Swapping residues in a minibinder against a Spirochaetota nucleotidyl transferase domain

The target is a polymerase nucleotidyl transferase domain-containing protein from Spirochaetota.

Target sequence: MDPAVSYFSTLLRKKLSSNLKEVMLFGSRAREDHHEGSDYDFLIILDRKNKDIIKLIREIEIDFLNKYDTVSASIIYDESEWEKRKTFPIGINILREGKKI

Starting minibinder: FKSIEEYLENRDGKPMTQEEFDAVLDIIPELYESGEAGMTEEDYVRLSQLALKIYLDDLKEEIRKQAKSKKGKKKNQ

The two are predicted to dock like this:
């Protein structure tokens, strides 16, 4: 529903295609206890992670800031890294409050 | 676990890398599960959240810096 979230999700899917396994919004924007200037926190789960893909995602975050005047930051994991951390407090919290986008 | 907390709070302004973040996330549950570190469940959650906050804040600051540098380059062209 948030145009900024839709833009981020759409651009990620276009740029990453089948390598993008999941993207989730978490933090205050997902809990809906944010203010108008709150940052965006994303979790991105990839099939394959490398330096070029990470750089591409960071460029998307820069474009996001330039377009919406609000910073975003993404945690970037491949599937095995995420599977391990799903049982850690970070993973439990994201699964509880997060929204698939 | 006191050394991890000290590390997280006393980083001398150096941004946390993803490798450092992942290492901290991997070590905290090992210390908790061992029981030998004296880490309570509350400590476990708190330290994990602190590490996450620091990492996300560092990422956001780096993105802000890169966005400013990109705009400066365009102005100089």
């Amino acid at each position: 529903m948030d145009p900024a979230v839709s833009y981020f999700s759409t651009l990620l899917r276009k740029k990453l295609s089948s390598n993008l396994k999941e993207v989730m919004l978490f933090g205050s924007r997902a809990r809906e206890d944010h203010h108008e200037g709150s940052d965006y926190d994303f979790l991105i789960i990839l099939d394959r992670k490398n330096k070029d893909i990470i750089k591409l995602i960071r460029e998307i975050e820069i474009d996001f800031l330039n377009k919406y005047d609000t910073v975003s930051a993404s945690i970037i994991y491949d599937e095995s890294e995420w599977e391990k951390r799903k049982t850690f407090p970070i993973g439990i919290n994201i699964l509880r409050e997060g929204k698939k986008i | 676990f006191k050394s991890i907390e000290e590390y997280l709070e006393n980083r001398d302004g150096k941004p946390m890398t993803q490798e450092e973040f992942d290492a901290v996330l991997d070590i905290i549950p090992e210390l908790y599960e061992s029981g030998e570190a004296g880490m309570t469940e509350e400590d476990y959650v708190r330290l994990s959240q602190l590490a996450l906050k620091i990492y996300l804040d560092d990422l956001k600051e780096e993105i802000r810096k890169q966005a400013k540098s990109k705009k400066g380059k365009k102005k100089n062209q």

Nothing here is measured: the structures are predicted, and each effect comes from comparing how favorable the modelled interfaces look.

1. K60V with I63E leaves predicted affinity about where it is in the starting design, which remains the incumbent. Binder Lys60 forms salt bridges with target Asp39 and Asp41, whereas valine only touches target Val71. At binder position 63, glutamate gives up contact with target Arg58 and Ile62 and sits near the like-charged Glu61, but gains a hydrogen bond to the backbone of Ser72. That bond might offset the losses, though the two swaps cannot be separated.

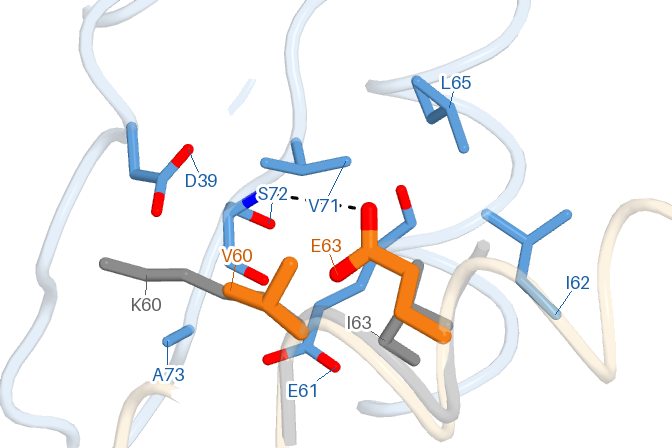
K60V and I63E near target Asp39, Glu61, Val71 and Ser72, with old side chains in gray, new ones in orange and target residues in blue. In every panel, a dashed line is a polar contact in that particular model; only those that persist from model to model count as bonds in the text.

2. R11K and E20N together make no real difference to predicted affinity. Binder position 11 lies in a loop and position 20 in helix 2. Neither holds a steady contact with the target before or after, so there is little for these swaps to alter.

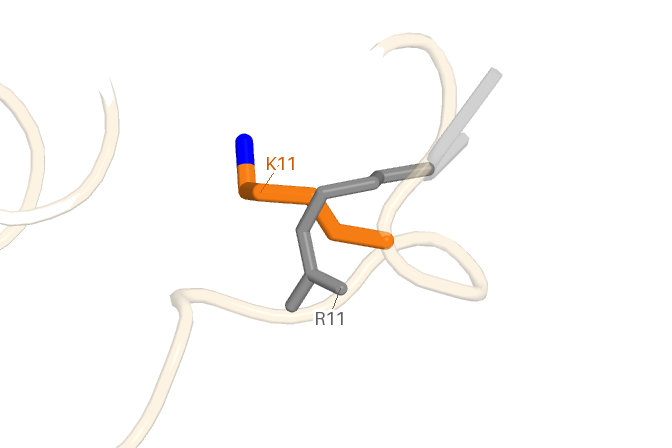
R11K, with no target residue near enough to draw.

3. With S48Y and Q66Y, both in helix 3, predicted affinity holds level. Binder Tyr48 keeps the serine's contact with target Pro89 and extends to Phe88, while binder Pro29 loses its own contact with that ring. Binder Tyr66 rests against target Ile62, as the glutamine does. The extra aromatic bulk seems to trade contacts without a net gain.

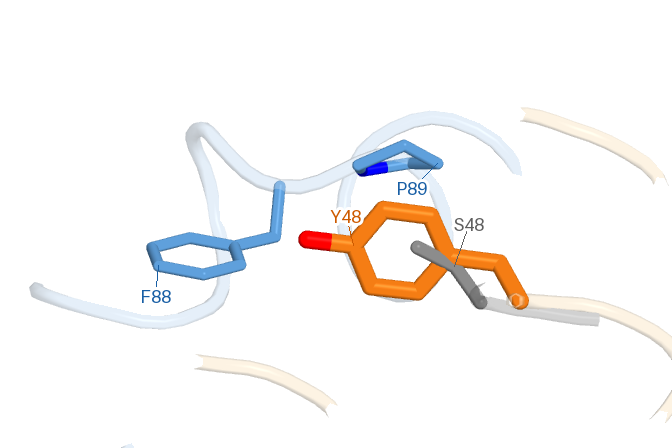
S48Y beside target Phe88 and Pro89.

4. Q18R plus I63R brings a large decrease in predicted affinity. The binder adopts a different pose. Its Gln18 hydrogen bond to the backbone of target Ile76 is gone, and Arg18 merely grazes target Glu59. Binder Ile63 nestles among target Arg58, Glu61, Ile62 and Val71, whereas Arg63 instead hydrogen bonds to target Asn66. Either long, charged side chain could be disrupting the original fit.

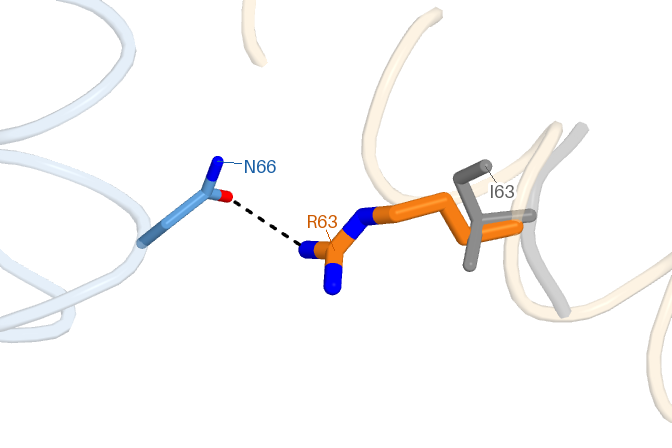
I63R and target Asn66, with the earlier binder superimposed on this pose.

5. Predicted affinity is essentially unchanged by K60R and Q66M. Binder Arg60 preserves the salt bridges to target Asp39 and Asp41, as one would expect of another long, positive side chain, although it loses touch with Ala73. Binder Met66 reaches target Arg58 as well as Ile62, while binder Ile63 slips away from both. The starting design stays the incumbent.

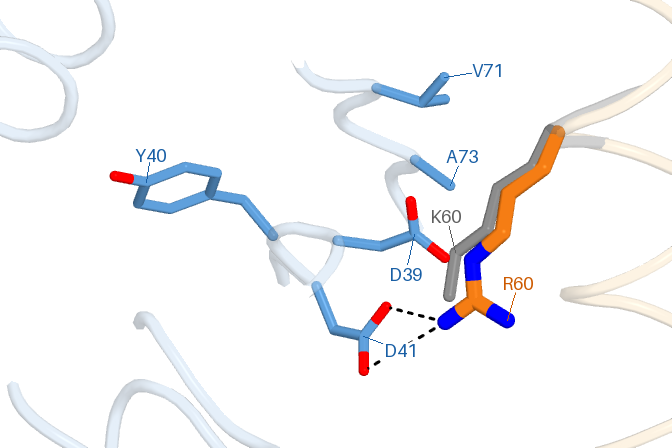
K60R facing target Asp39, Asp41 and Val71.

6. Y55W with A67Q neither increases nor decreases predicted affinity appreciably. Both helix 3 positions start with only marginal contact. Binder Trp55 now leans on target Ile75, and binder Gln67 meets target Leu65 and hydrogen bonds to Asn66. However, binder Leu56 loses Ile75, so the tryptophan may simply be taking over a neighbor's job.

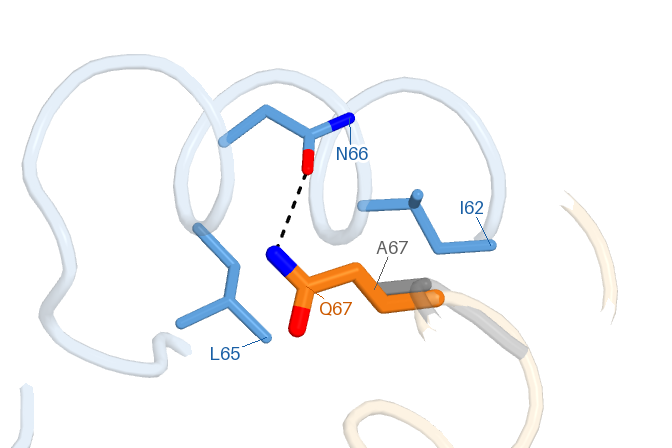
A67Q next to target Ile62, Leu65 and Asn66.

7. K60L on its own decreases predicted affinity. Leucine fits against target Asp39, Val71, Ser72 and Ala73, but it cannot form the lysine's salt bridges to Asp39 and Asp41. A greasy side chain beside two carboxylates is a plausible cause. Valine also lacks the charge and is tolerated in step 1, so the charge is not indispensable in every setting; the smaller size or the accompanying I63E may matter there.

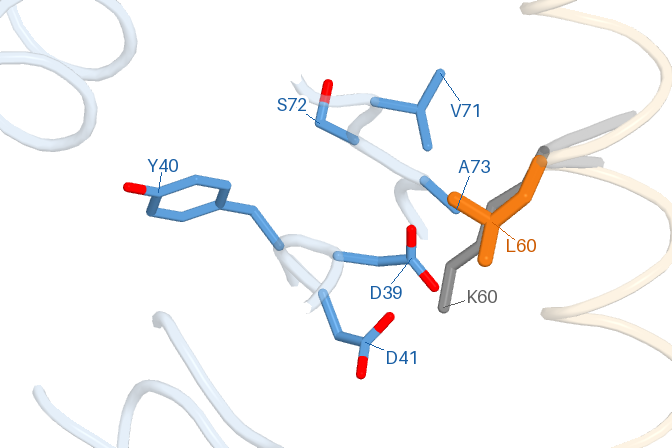
K60L among target Asp39, Asp41, Val71, Ser72 and Ala73.

8. Q66N has no clear effect on predicted affinity. The shorter amide still lies against target Ile62. With tyrosine and methionine also accepted in paired swaps, binder position 66 appears undemanding about size and polarity.

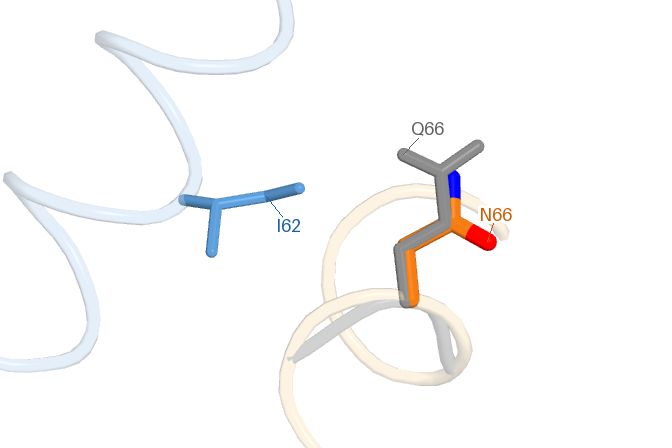
Q66N alongside target Ile62.

9. D22E increases predicted affinity, and this design becomes the incumbent. In helix 2, binder Asp22 hydrogen bonds to target Tyr77 and touches Arg85, but sits close to the negative Glu81. Glutamate keeps the hydrogen bond, lies against Tyr77, and engages Arg85 through both a salt bridge and a backbone hydrogen bond. The close approach to Glu81 disappears, and binder Leu25 also gains contact with Arg85. The extra methylene probably lets the same charge reach a better spot.

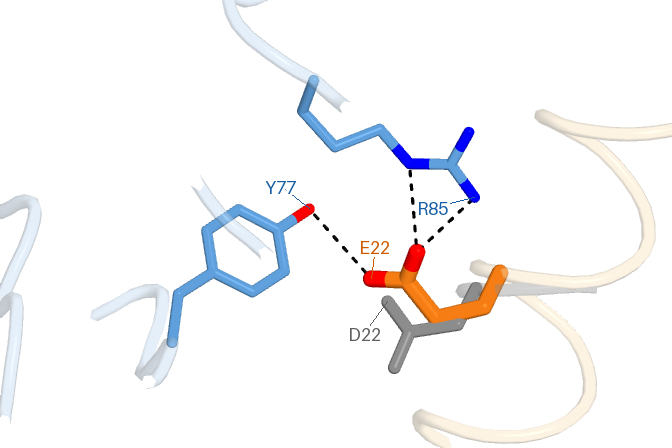
D22E with target Tyr77 and Arg85.

10. Predicted affinity decreases when L56N is made on the new incumbent. Binder Leu56, in helix 3, presses against target Phe26, while asparagine only brushes Phe26, Asp41, Ala73 and Ile75. Binder Val45 also loses contact with target Pro89. The likely lesson is that this largely nonpolar patch prefers a hydrophobic side chain to a small amide that is costly to strip of water.

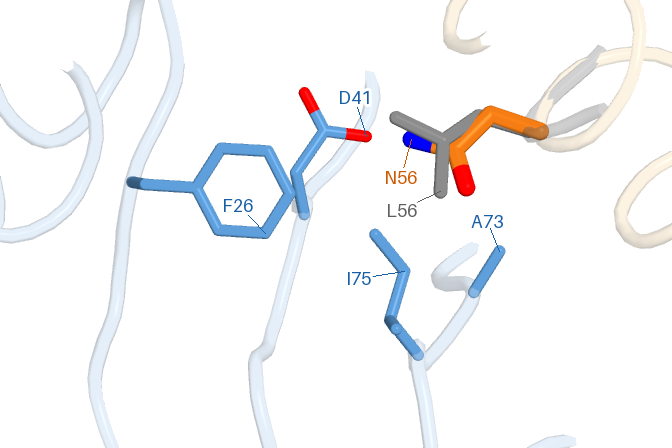
L56N near target Phe26, Asp41, Ala73 and Ile75.

11. K73G leaves predicted affinity much the same. Binder position 73, toward the end of helix 3, has no lasting target contact as either residue. Glycine tends to weaken helices, and binder Pro29 does drift off target Phe88, but no overall cost shows.

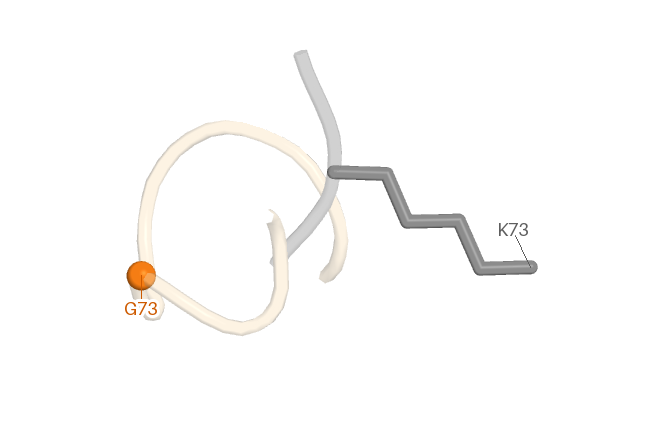
K73G with the earlier binder superimposed and no target residue in drawing range.

12. E22D combined with Q66L decreases predicted affinity. Binder Leu66 keeps the usual contact with target Ile62. Binder Asp22 retains the Tyr77 hydrogen bond and, in this model, a salt bridge to target Arg85. However, it loses the snug contact with Tyr77 and the backbone hydrogen bond, and is again close to target Glu81. Since step 9 isolates this position, the return to aspartate is the likelier cause, and a salt bridge alone seems insufficient. The incumbent keeps Glu22.

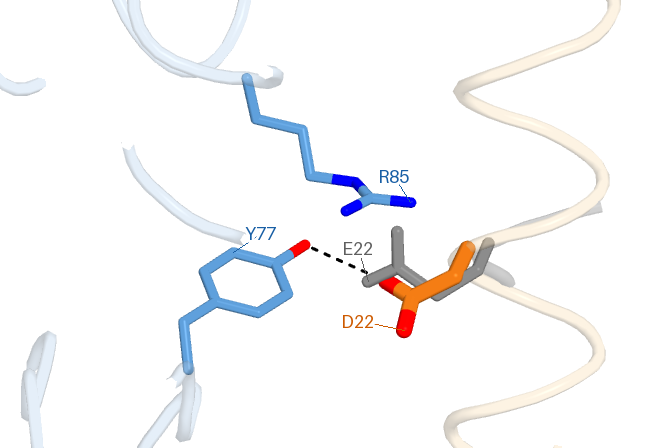
E22D with target Tyr77 and Arg85.

13. After Q77I, predicted affinity stays put. This is the binder's C-terminal residue, and neither side chain settles against the target, so the added hydrophobicity has no partner.

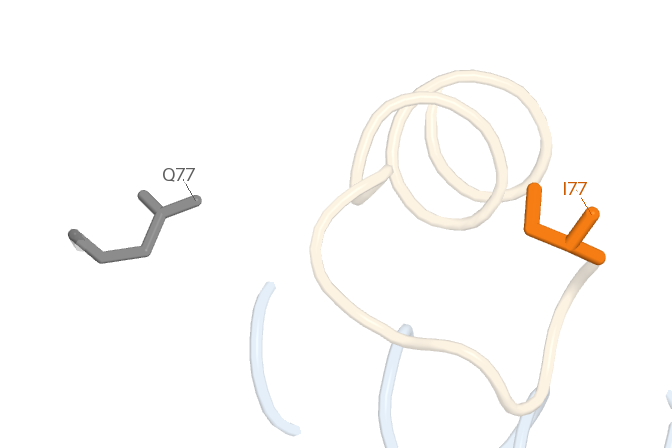
Q77I with the earlier binder superimposed and no target residue close enough to show.

14. L25Y and K60Q produce a large decrease in predicted affinity. Binder Tyr25 touches target Arg85 and Ile90 just as leucine does, so its contacts reveal no obvious problem. Binder Gln60 stays against target Val71 and Ala73, but replaces the salt bridges to Asp39 and Asp41 with a neutral hydrogen bond to Asp39. That loss echoes step 7, though the bulkier tyrosine may contribute too.

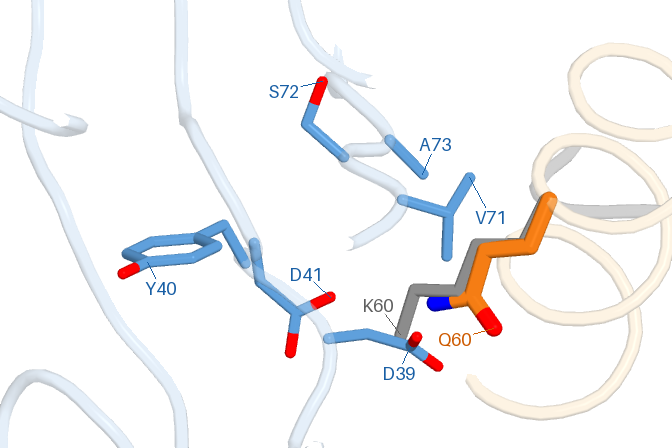
K60Q near target Asp39, Asp41, Val71 and Ala73.

15. Predicted affinity also decreases sharply with L25M and K60N. Methionine preserves the binder's contacts with target Arg85 and Ile90. Binder Asn60 hydrogen bonds to target Asp39 and touches Val71, but loses Ala73 and the salt bridges. A neutral amide looks like a poor substitute for lysine here, although position 25 changes in both amide designs and cannot be cleared.

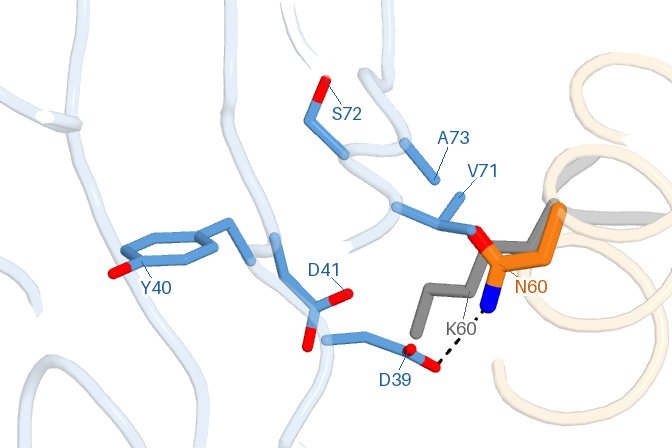
K60N near target Asp39, Asp41, Val71 and Ala73.

16. P29K with Q49N increases predicted affinity, and both swaps join Glu22 in the incumbent. In helix 2, binder Lys29 keeps the proline's contact with target Phe88 and adds a hydrogen bond to Thr87, which proline's side chain cannot make. In helix 3, binder Gln49 scarcely meets target Asn93, whereas the shorter Asn49 hydrogen bonds to it. Nearby, binder Leu25 shifts from target Ile90 to Phe88, and binder Leu56 regains Ile75. The new polar contacts plausibly explain the gain, but neither swap is tested alone.

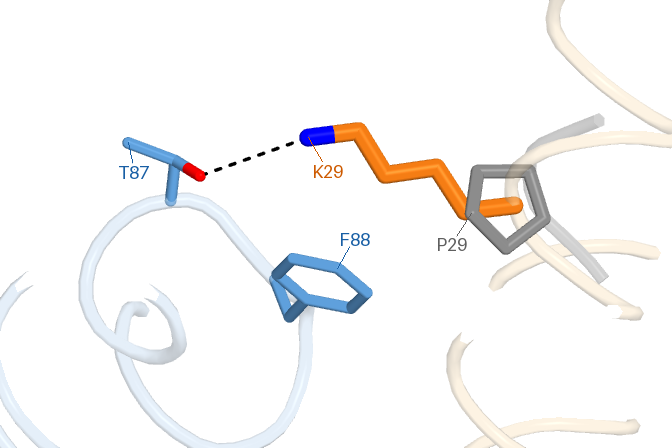
P29K beside target Thr87 and Phe88.

17. E36K and K73G give no appreciable change in predicted affinity, so the incumbent stands. Binder position 36 sits in a loop and, like position 73, has no steady hold on the target in either form. Even a charge reversal seems to go unnoticed there.

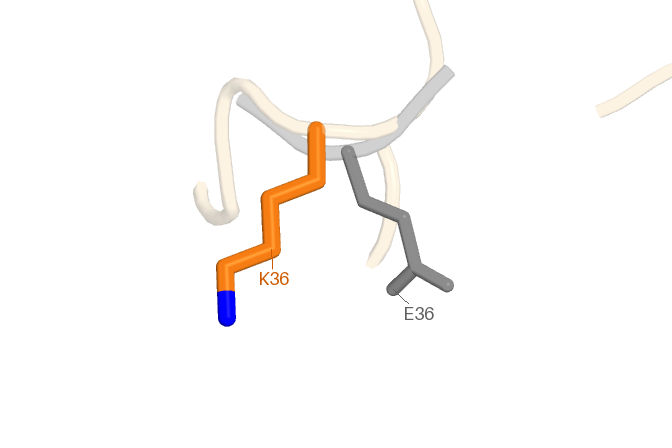
E36K, with no target residue near enough to draw.

The best design overall is the one from step 16, carrying D22E, P29K and Q49N. Its modelled interface is confident, and its predicted affinity shows a large increase over the start.

Final minibinder: FKSIEEYLENRDGKPMTQEEFEAVLDIIKELYESGEAGMTEEDYVRLSNLALKIYLDDLKEEIRKQAKSKKGKKKNQ

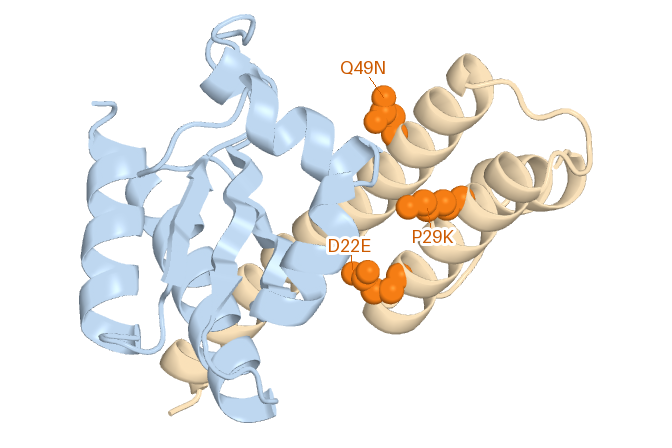
The whole final complex, with the target in pale blue, the binder in pale orange and side chains that differ from the start as orange spheres.

So what does this target want? On helix 2, the predictions favor glutamate over aspartate at binder position 22, where it engages target Tyr77 and Arg85 and avoids Glu81. They also favor binder Lys29 and Asn49 as a pair, hydrogen bonding to target Thr87 and Asn93. Binder Asp26 forms salt bridges with target Lys84 and Arg85, though it is never varied.

On helix 3, the predictions favor a hydrophobic residue such as leucine at binder position 56, against target Phe26 and Ile75. At position 60 they favor lysine, or apparently arginine, for target Asp39 and Asp41. Binder Tyr44, Leu52 and Leu59 cover target Pro89, Ile90 and Ala73 respectively, and are also untested. Binder Gln18, Leu25 and Ile63 are sensible to retain, although the evidence comes only from paired swaps and one design tolerates Glu63.

The swaps to avoid, on these predictions, are asparagine at binder position 56, leucine at 60, amides at 60 alongside changes at 25, and arginines at 18 and 63 together. Extra bulk at 48, 55, 66 and 67 brings no predicted benefit, nor do the changes tried at positions that sit clear of the target.